Engineer: The target is the DNA recombination/repair protein RecA from Verrucomicrobiota, possibly a single domain of it.

Target sequence: MSASAKIIELRQLLAERFPHAPRAVATTPAHALATGVPGLDALLGGGLPRGEFTELVGQGTGSGTAQILHALIRQVAADGQFLALVDGADSFDVDAPEPAALARLLWVRCHRATEALQATDLLLRDANFPLIVLDLKLNAARELRKISSTVWFRFRRLLAQHQPTVLLITPFALASGVAARVEVRGGLDAHALAAPSENSLAQLRFELLRATPQLAEPRLAQAG

Starting minibinder: NEETRIEFEVPDADADDGELKEVVIVLSPDNVLVVEVGGMTIQPYLTPDNVQEQLNYVLLFIT

The two are predicted to dock like this:
Amino acid sequence: MSASAKIIELRQLLAERFPHAPRAVATTPAHALATGVPGLDALLGGGLPRGEFTELVGQGTGSGTAQILHALIRQVAADGQFLALVDGADSFDVDAPEPAALARLLWVRCHRATEALQATDLLLRDANFPLIVLDLKLNAARELRKISSTVWFRFRRLLAQHQPTVLLITPFALASGVAARVEVRGGLDAHALAAPSENSLAQLRFELLRATPQLAEPRLAQAG
Amino acid sequence: NEETRIEFEVPDADADDGELKEVVIVLSPDNVLVVEVGGMTIQPYLTPDNVQEQLNYVLLFIT
Repeated sequence: MSASAKIIELRQLLAERFPHAPRAVATTPAHALATGVPGLDALLGGGLPRGEFTELVGQGTGSGTAQILHALIRQVAADGQFLALVDGADSFDVDAPEPAALARLLWVRCHRATEALQATDLLLRDANFPLIVLDLKLNAARELRKISSTVWFRFRRLLAQHQPTVLLITPFALASGVAARVEVRGGLDAHALAAPSENSLAQLRFELLRATPQLAEPRLAQAG
Repeated sequence: NEETRIEFEVPDADADDGELKEVVIVLSPDNVLVVEVGGMTIQPYLTPDNVQEQLNYVLLFIT
């Protein structure tokens, strides 16, 4: 049986399992994509710059990158948008977000950085994904150091063609040519980690390590 | 209901010699869809409102 026939079979099976009315399409008017993390959004002038490649650097398990990812997933779902998560080390805690937020998530589970890069390449070639998160935070440093700079160059070329928003999460500054690089430091102590997630997000500290002239200067100079 | 399993092969666009890659699709009785292809596991969360949209995204990895 051909691959086309198998895909038709899958569509038919899903139509039987999910008999339903079609859903309204959400719209997104904002210049920046808010993350739902106030400190990060303020630092970036409203959120992730759309159509750009942003790197979030978090050293160690207490840096807060997982909390930021969960906040972003909730925010993007509340905005009616889809998010593709390329989970480089299969480390995402799917039980943490509420089910409504998960309905807007495509979870791509990888075990090696090379697989995550391949998945990201596929997603970048499609014109319709508004936000892609490449999470390499828990991939081994040895593995990450082997990534050729040509990979980041290729990603930037693909991004220019379709202008998805891309967030890269890394344990150290890794990508070349990003529009912004932000370090998050978990200034959290053990008591803050036990607090509600809103309180722990408020205690994260952010440092802008790199920005294009647009992000580093007042937005008065920025044109549409 | 029992889990439904669909398996097939497609051309591997990342291979130079026309090699095939195996696609394994599993749909559980509780409507959890898992797709294995190219060493990756793609897991959309399906609802009555999103199933066609999520399927279209999953198909990016297959076709």

Analyst: All structures and outcomes here are computed predictions, not experimental measurements.

Engineer: What is the expected affinity change for Q52H, in the binder's helix?

Analyst: A decrease. Neither the glutamine nor the histidine version has a reliable placement on the target, so contacts cannot explain it. The starting design remains the current lead.

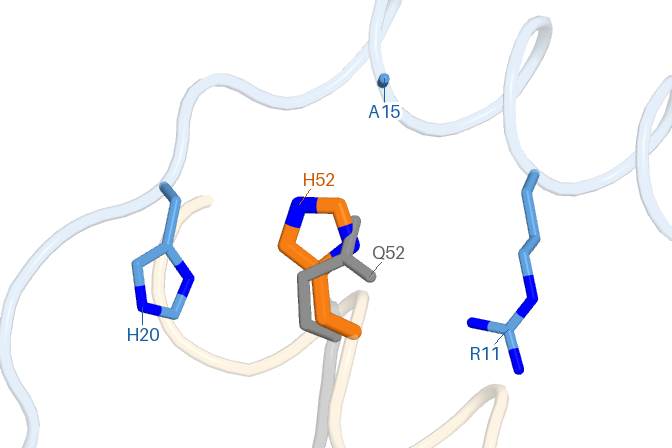
Q52H near target Arg11, Ala15 and His20, with the old side chain gray, the new one orange and target residues blue. Throughout, dashed lines are the polar contacts of just the one model drawn; some don't hold up in repeat predictions, and the text doesn't count them.

Engineer: Summarise the predicted consequence of E7K, in the first strand, with L60A, in the helix.

Analyst: Reduced binding. One reverses a charge and the other trims a hydrophobic side chain, but the pose remains uncertain and neither can be blamed individually.

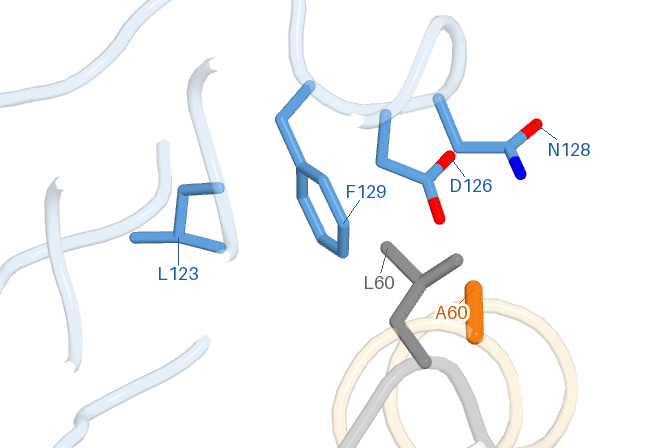
L60A near target Leu123, Asp126, Asn128 and Phe129.

Engineer: Claim: the loop mutant P48D and the current lead bind about equally. True or false?

Analyst: True, as modelled. Trading rigid proline for charged aspartate leaves the placement unresolved, and the replacement is dropped.

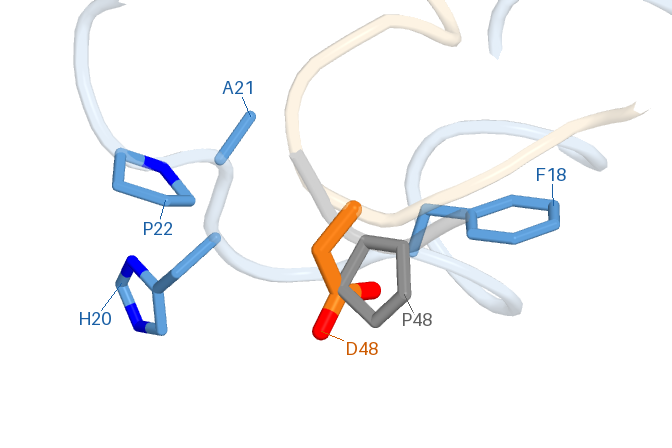
P48D near target Phe18, His20, Ala21 and Pro22.

Engineer: How is affinity expected to change with N50Y, in the helix?

Analyst: It falls. A small amide becomes a bulky aromatic, but without a trustworthy pose the cause is unclear.

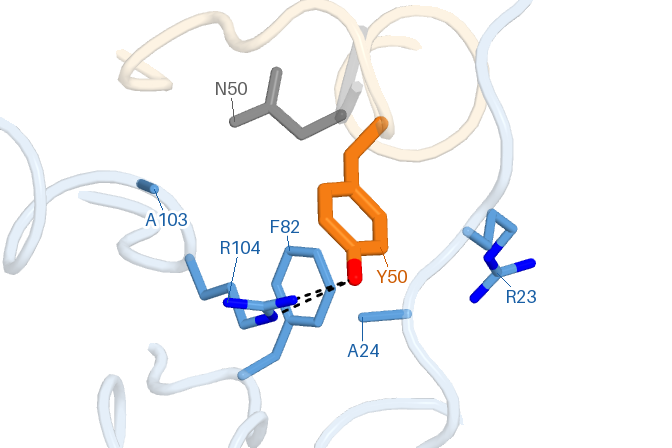
N50Y near target Arg23, Phe82, Ala103 and Arg104.

Engineer: Sum up the effect of E2Q, near the N-terminus, with V51M, in the helix.

Analyst: Predicted binding is essentially unaltered. There are still no dependable contacts to interpret, and the starting design stays.

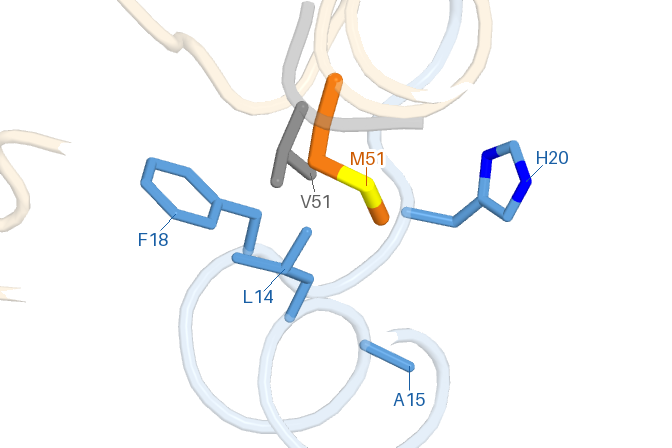
V51M near target Leu14, Ala15, Phe18 and His20.

Engineer: True or false: the helix mutant Y57R binds about as well as the current lead?

Analyst: False; it is predicted to bind better and becomes the current lead. The binder now has a credible pose, with its Arg57 against target Phe82 and Phe129. Arginine's long chain and flat, positive tip can suit aromatic rings, which may explain the gain.

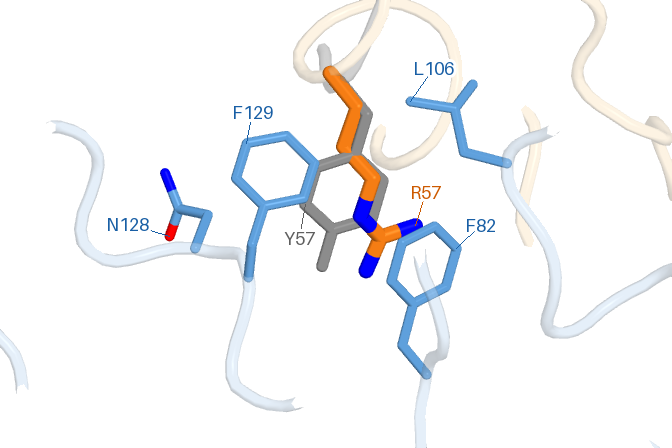
Y57R near target Phe82, Leu106, Asn128 and Phe129.

Engineer: What affinity change is expected from I42V, in the fourth strand?

Analyst: None to speak of, so isoleucine stays. Both side chains rest on target Leu106 and Val108. Binder Met40 also reaches target Val108 in the mutant, perhaps offsetting the missing methyl group.

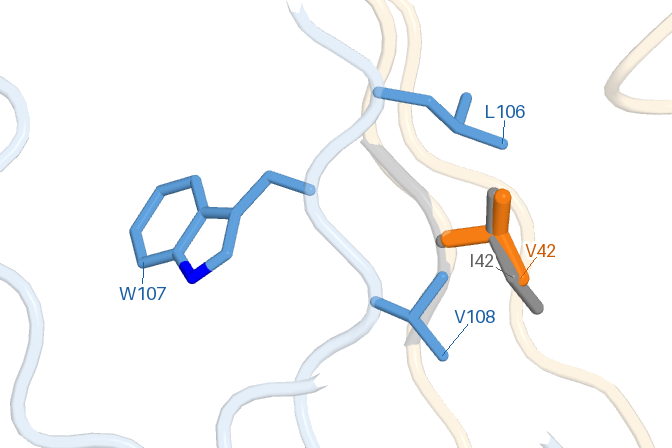
I42V near target Leu106, Trp107 and Val108.

Engineer: Summarise the binding consequence of Y45F, in the loop after that strand.

Analyst: Greatly enhanced binding is predicted, and the replacement is carried forward. Tyrosine touches target Pro99, Leu102 and Ala103; phenylalanine keeps Leu102 and shifts to Val94, Leu105 and Trp107. Losing the hydroxyl probably lets the ring settle into this hydrophobic patch without burying a polar group.

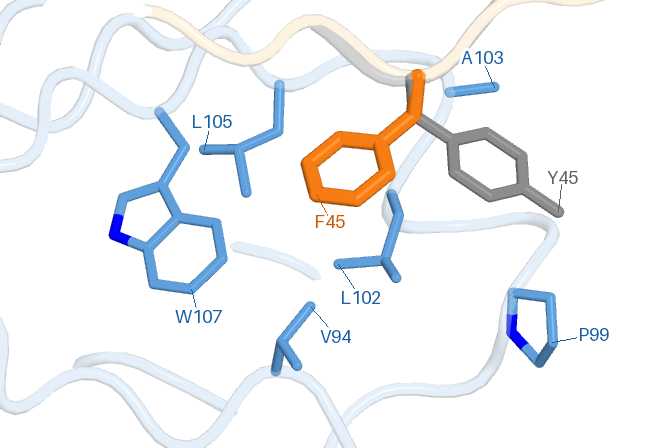
Y45F near target Val94, Pro99, Leu102, Leu105 and Trp107.

Engineer: Claim: N1Q, at the N-terminus, with Q54F, in the helix, leaves binding about the same. True or false?

Analyst: True in the prediction, so neither is kept. Binder position 1 has no stable contact either way. At 54, glutamine touches target Phe82 and hydrogen-bonds to the Leu105 backbone; phenylalanine loses that bond but covers Phe82 and Ala103 through Leu106. Binder Glu53 gains a salt bridge to target Arg104 and binder Arg57 engages target Asn128, while binder Leu27 leaves target Leu14. The gains and losses may cancel.

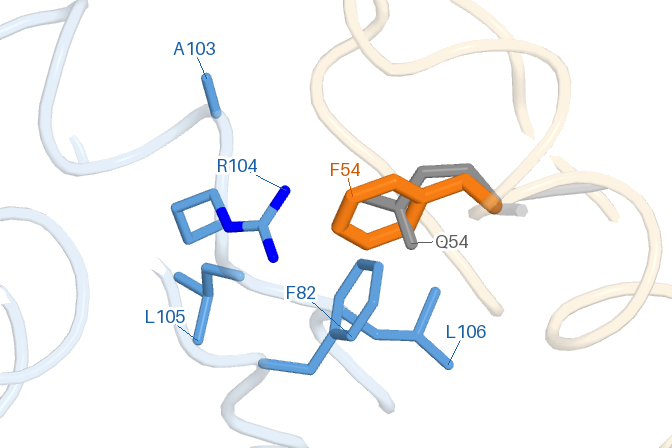
Q54F near target Phe82, Ala103, Arg104, Leu105 and Leu106.

Engineer: What is the expected affinity change for T4L, in the first strand, with G39Y, in a loop?

Analyst: A decrease. Binder position 4 still meets target Leu13, and the tyrosine leans on target Glu115, which glycine only grazes. The binder's N-terminus gains target Arg17 and its Phe8 gains target Ile7, but its Ile6 loses target Glu9 and Leu10, and its Gln54 loses target Phe82. Those losses may dominate, though neither replacement is isolated.

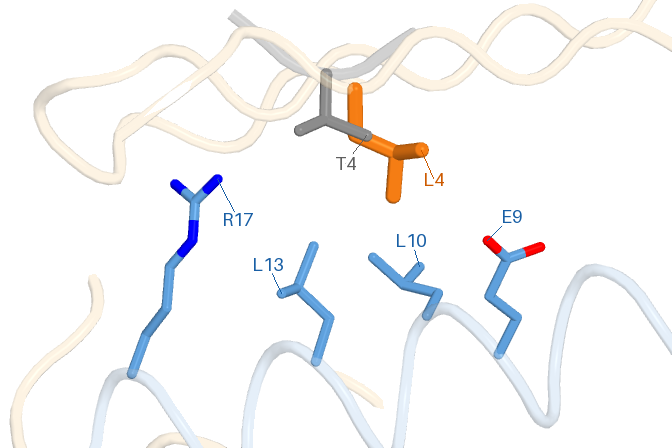
T4L near target Glu9, Leu10, Leu13 and Arg17.

Engineer: Sum up what the loop replacement P29W does to binding.

Analyst: It reduces predicted binding. Both residues merely brush target Arg17, so contacts offer no explanation. Proline may help shape the binder's turn.

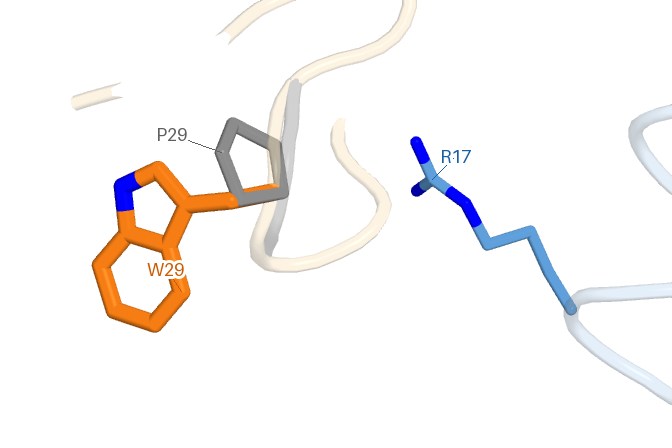
P29W near target Arg17.

Engineer: Claim: the helix mutant with E53F and Q54F matches the current lead. True or false?

Analyst: False; modelled binding improves, and both replacements join the current lead. Binder Glu53 only skims target Arg23 and Ala24, whereas Phe53 lies against target Phe82, Asn128 and Phe129. Binder Phe54 gives up glutamine's hydrogen bond but spans target Phe82, Arg104 through Leu106, and Phe129. Binder Arg57 leaves target Phe82 and forms a salt bridge with Asp126. The aromatic cluster and charge pair plausibly outweigh some lost packing at binder Phe45 and Leu60.

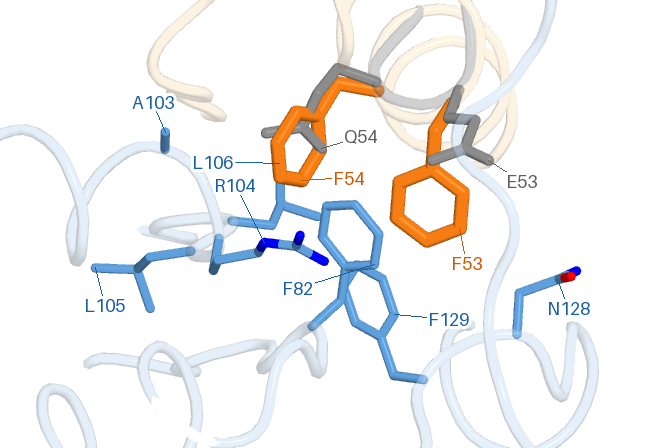
E53F and Q54F near target Phe82, Arg104, Leu106, Asn128 and Phe129.

Engineer: How is affinity expected to change with F53A?

Analyst: It drops sharply, so phenylalanine stays. Alanine touches target Phe82 but misses Asn128 and Phe129. Binder Arg57 swaps its salt bridge for a hydrogen bond to the target's Asn128 backbone. This suggests the ring at 53 both packs directly and helps position the arginine. Whether binder Phe54 is also needed remains open.

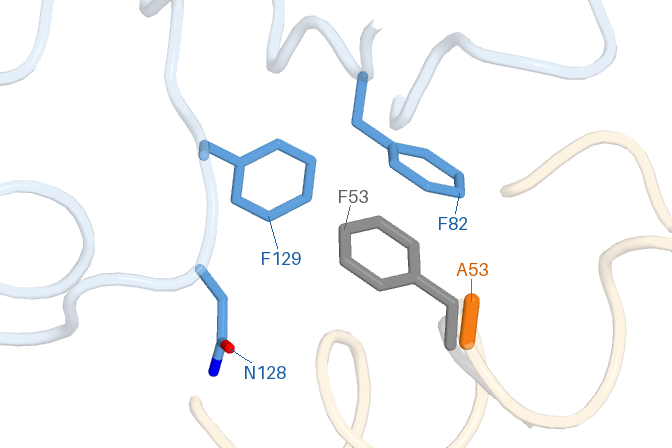
F53A near target Phe82, Asn128 and Phe129.

Engineer: Summarise the consequence of M40I, in the fourth strand.

Analyst: Computed binding is about unchanged, and methionine is retained. Either residue contacts target Cys110 and Glu115, so branching seems tolerated. Binder Ile42 loses target Val108, while binder Gln52 picks up target Arg23.

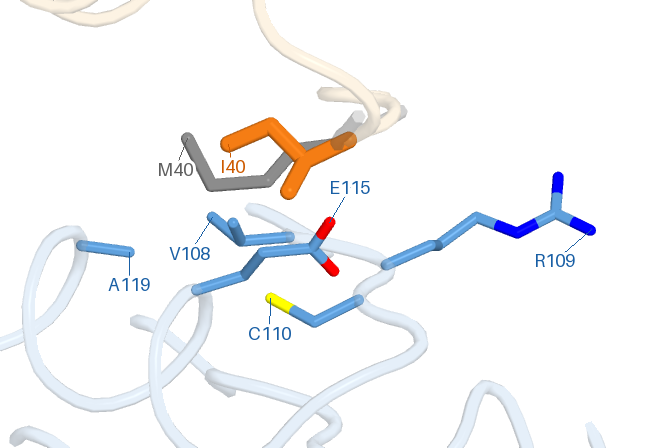
M40I near target Val108, Cys110 and Glu115.

Engineer: True or false: I25Y, in the second strand, binds about as well as the current lead?

Analyst: False; it is predicted to bind worse. Tyrosine keeps isoleucine's contact with target Leu10 and adds hydrogen bonds to the Lys6 and Leu10 backbone. However, binder Ile6 loses target Leu10 and binder Leu27 loses target Leu13. The larger ring may disrupt its neighbours' packing, despite new contacts farther away.

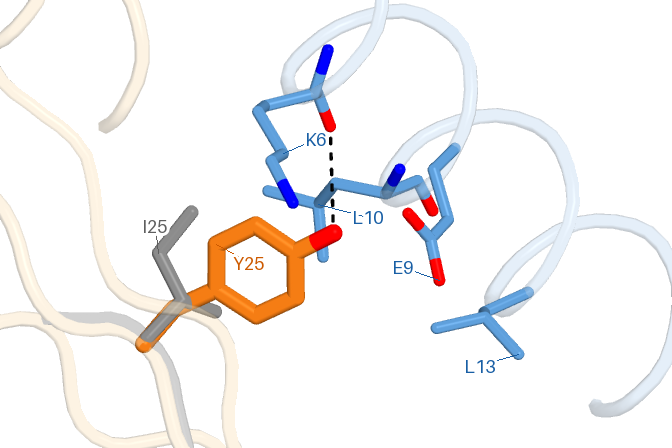
I25Y near target Lys6, Glu9, Leu10 and Leu13.

Engineer: What is the expected affinity change for T47W, in the loop before the helix?

Analyst: A decrease. Threonine hardly reaches target Phe18 and Ala103, while tryptophan presses on Pro99 and Ala103. Binder Asn50 gains target Phe82, but binder Leu27 again loses target Leu13, so the bulk may shift the fit unfavorably.

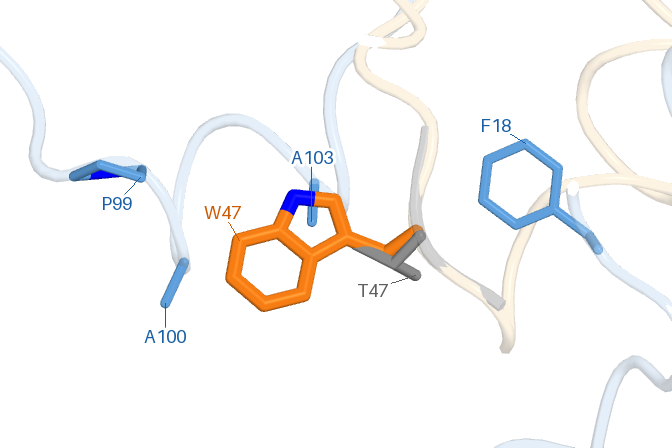
T47W near target Phe18, Pro99, Ala100 and Ala103.

Engineer: Which design comes out best overall?

Analyst: The one carrying Y45F, E53F, Q54F and Y57R. It has a confidently modelled interface and is predicted to bind far better than the start.

Final sequence: NEETRIEFEVPDADADDGELKEVVIVLSPDNVLVVEVGGMTIQPFLTPDNVQFFLNRVLLFIT

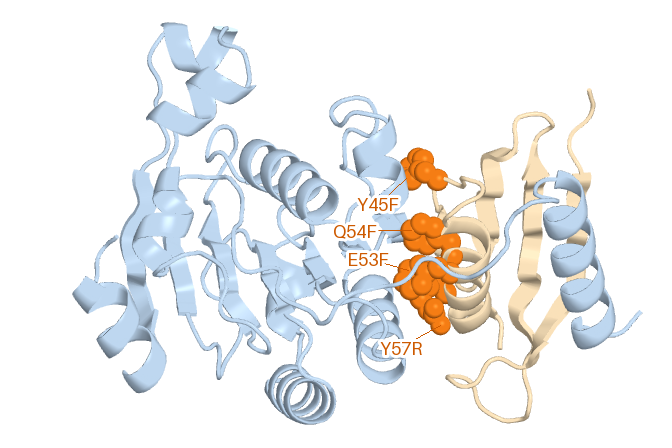
The final complex, with the target pale blue, the binder pale orange and side chains that differ from the start as orange spheres.

Engineer: What does this target want from a binder?

Analyst: The predictions favor phenylalanine at binder position 45, against target Val94, Leu102 and Trp107, and at 53, against target Phe82 and Phe129. They also favor arginine at 57, within reach of target Phe129 and Asp126. Phenylalanine fits at 54, though its separate benefit is unproven.

In the modelled complex, binder Thr41 and Gln43 pair backbone to backbone with target Arg109 and Trp107. Hydrophobic binder residues Ile6, Ile25, Leu27 and Leu55 cover the target helix bearing Leu10, Leu13 and Leu14, while binder Phe61 meets target Val108, Leu122 and Leu123. Modest aliphatic swaps at binder positions 40 and 42 appear neutral.

The predictions disfavor a ring hydroxyl at binder position 45, alanine at 53, tyrosine at 25, and tryptophan at 29 or 47. Extra contact from a bulky side chain appears to be a poor trade when it loosens existing hydrophobic packing.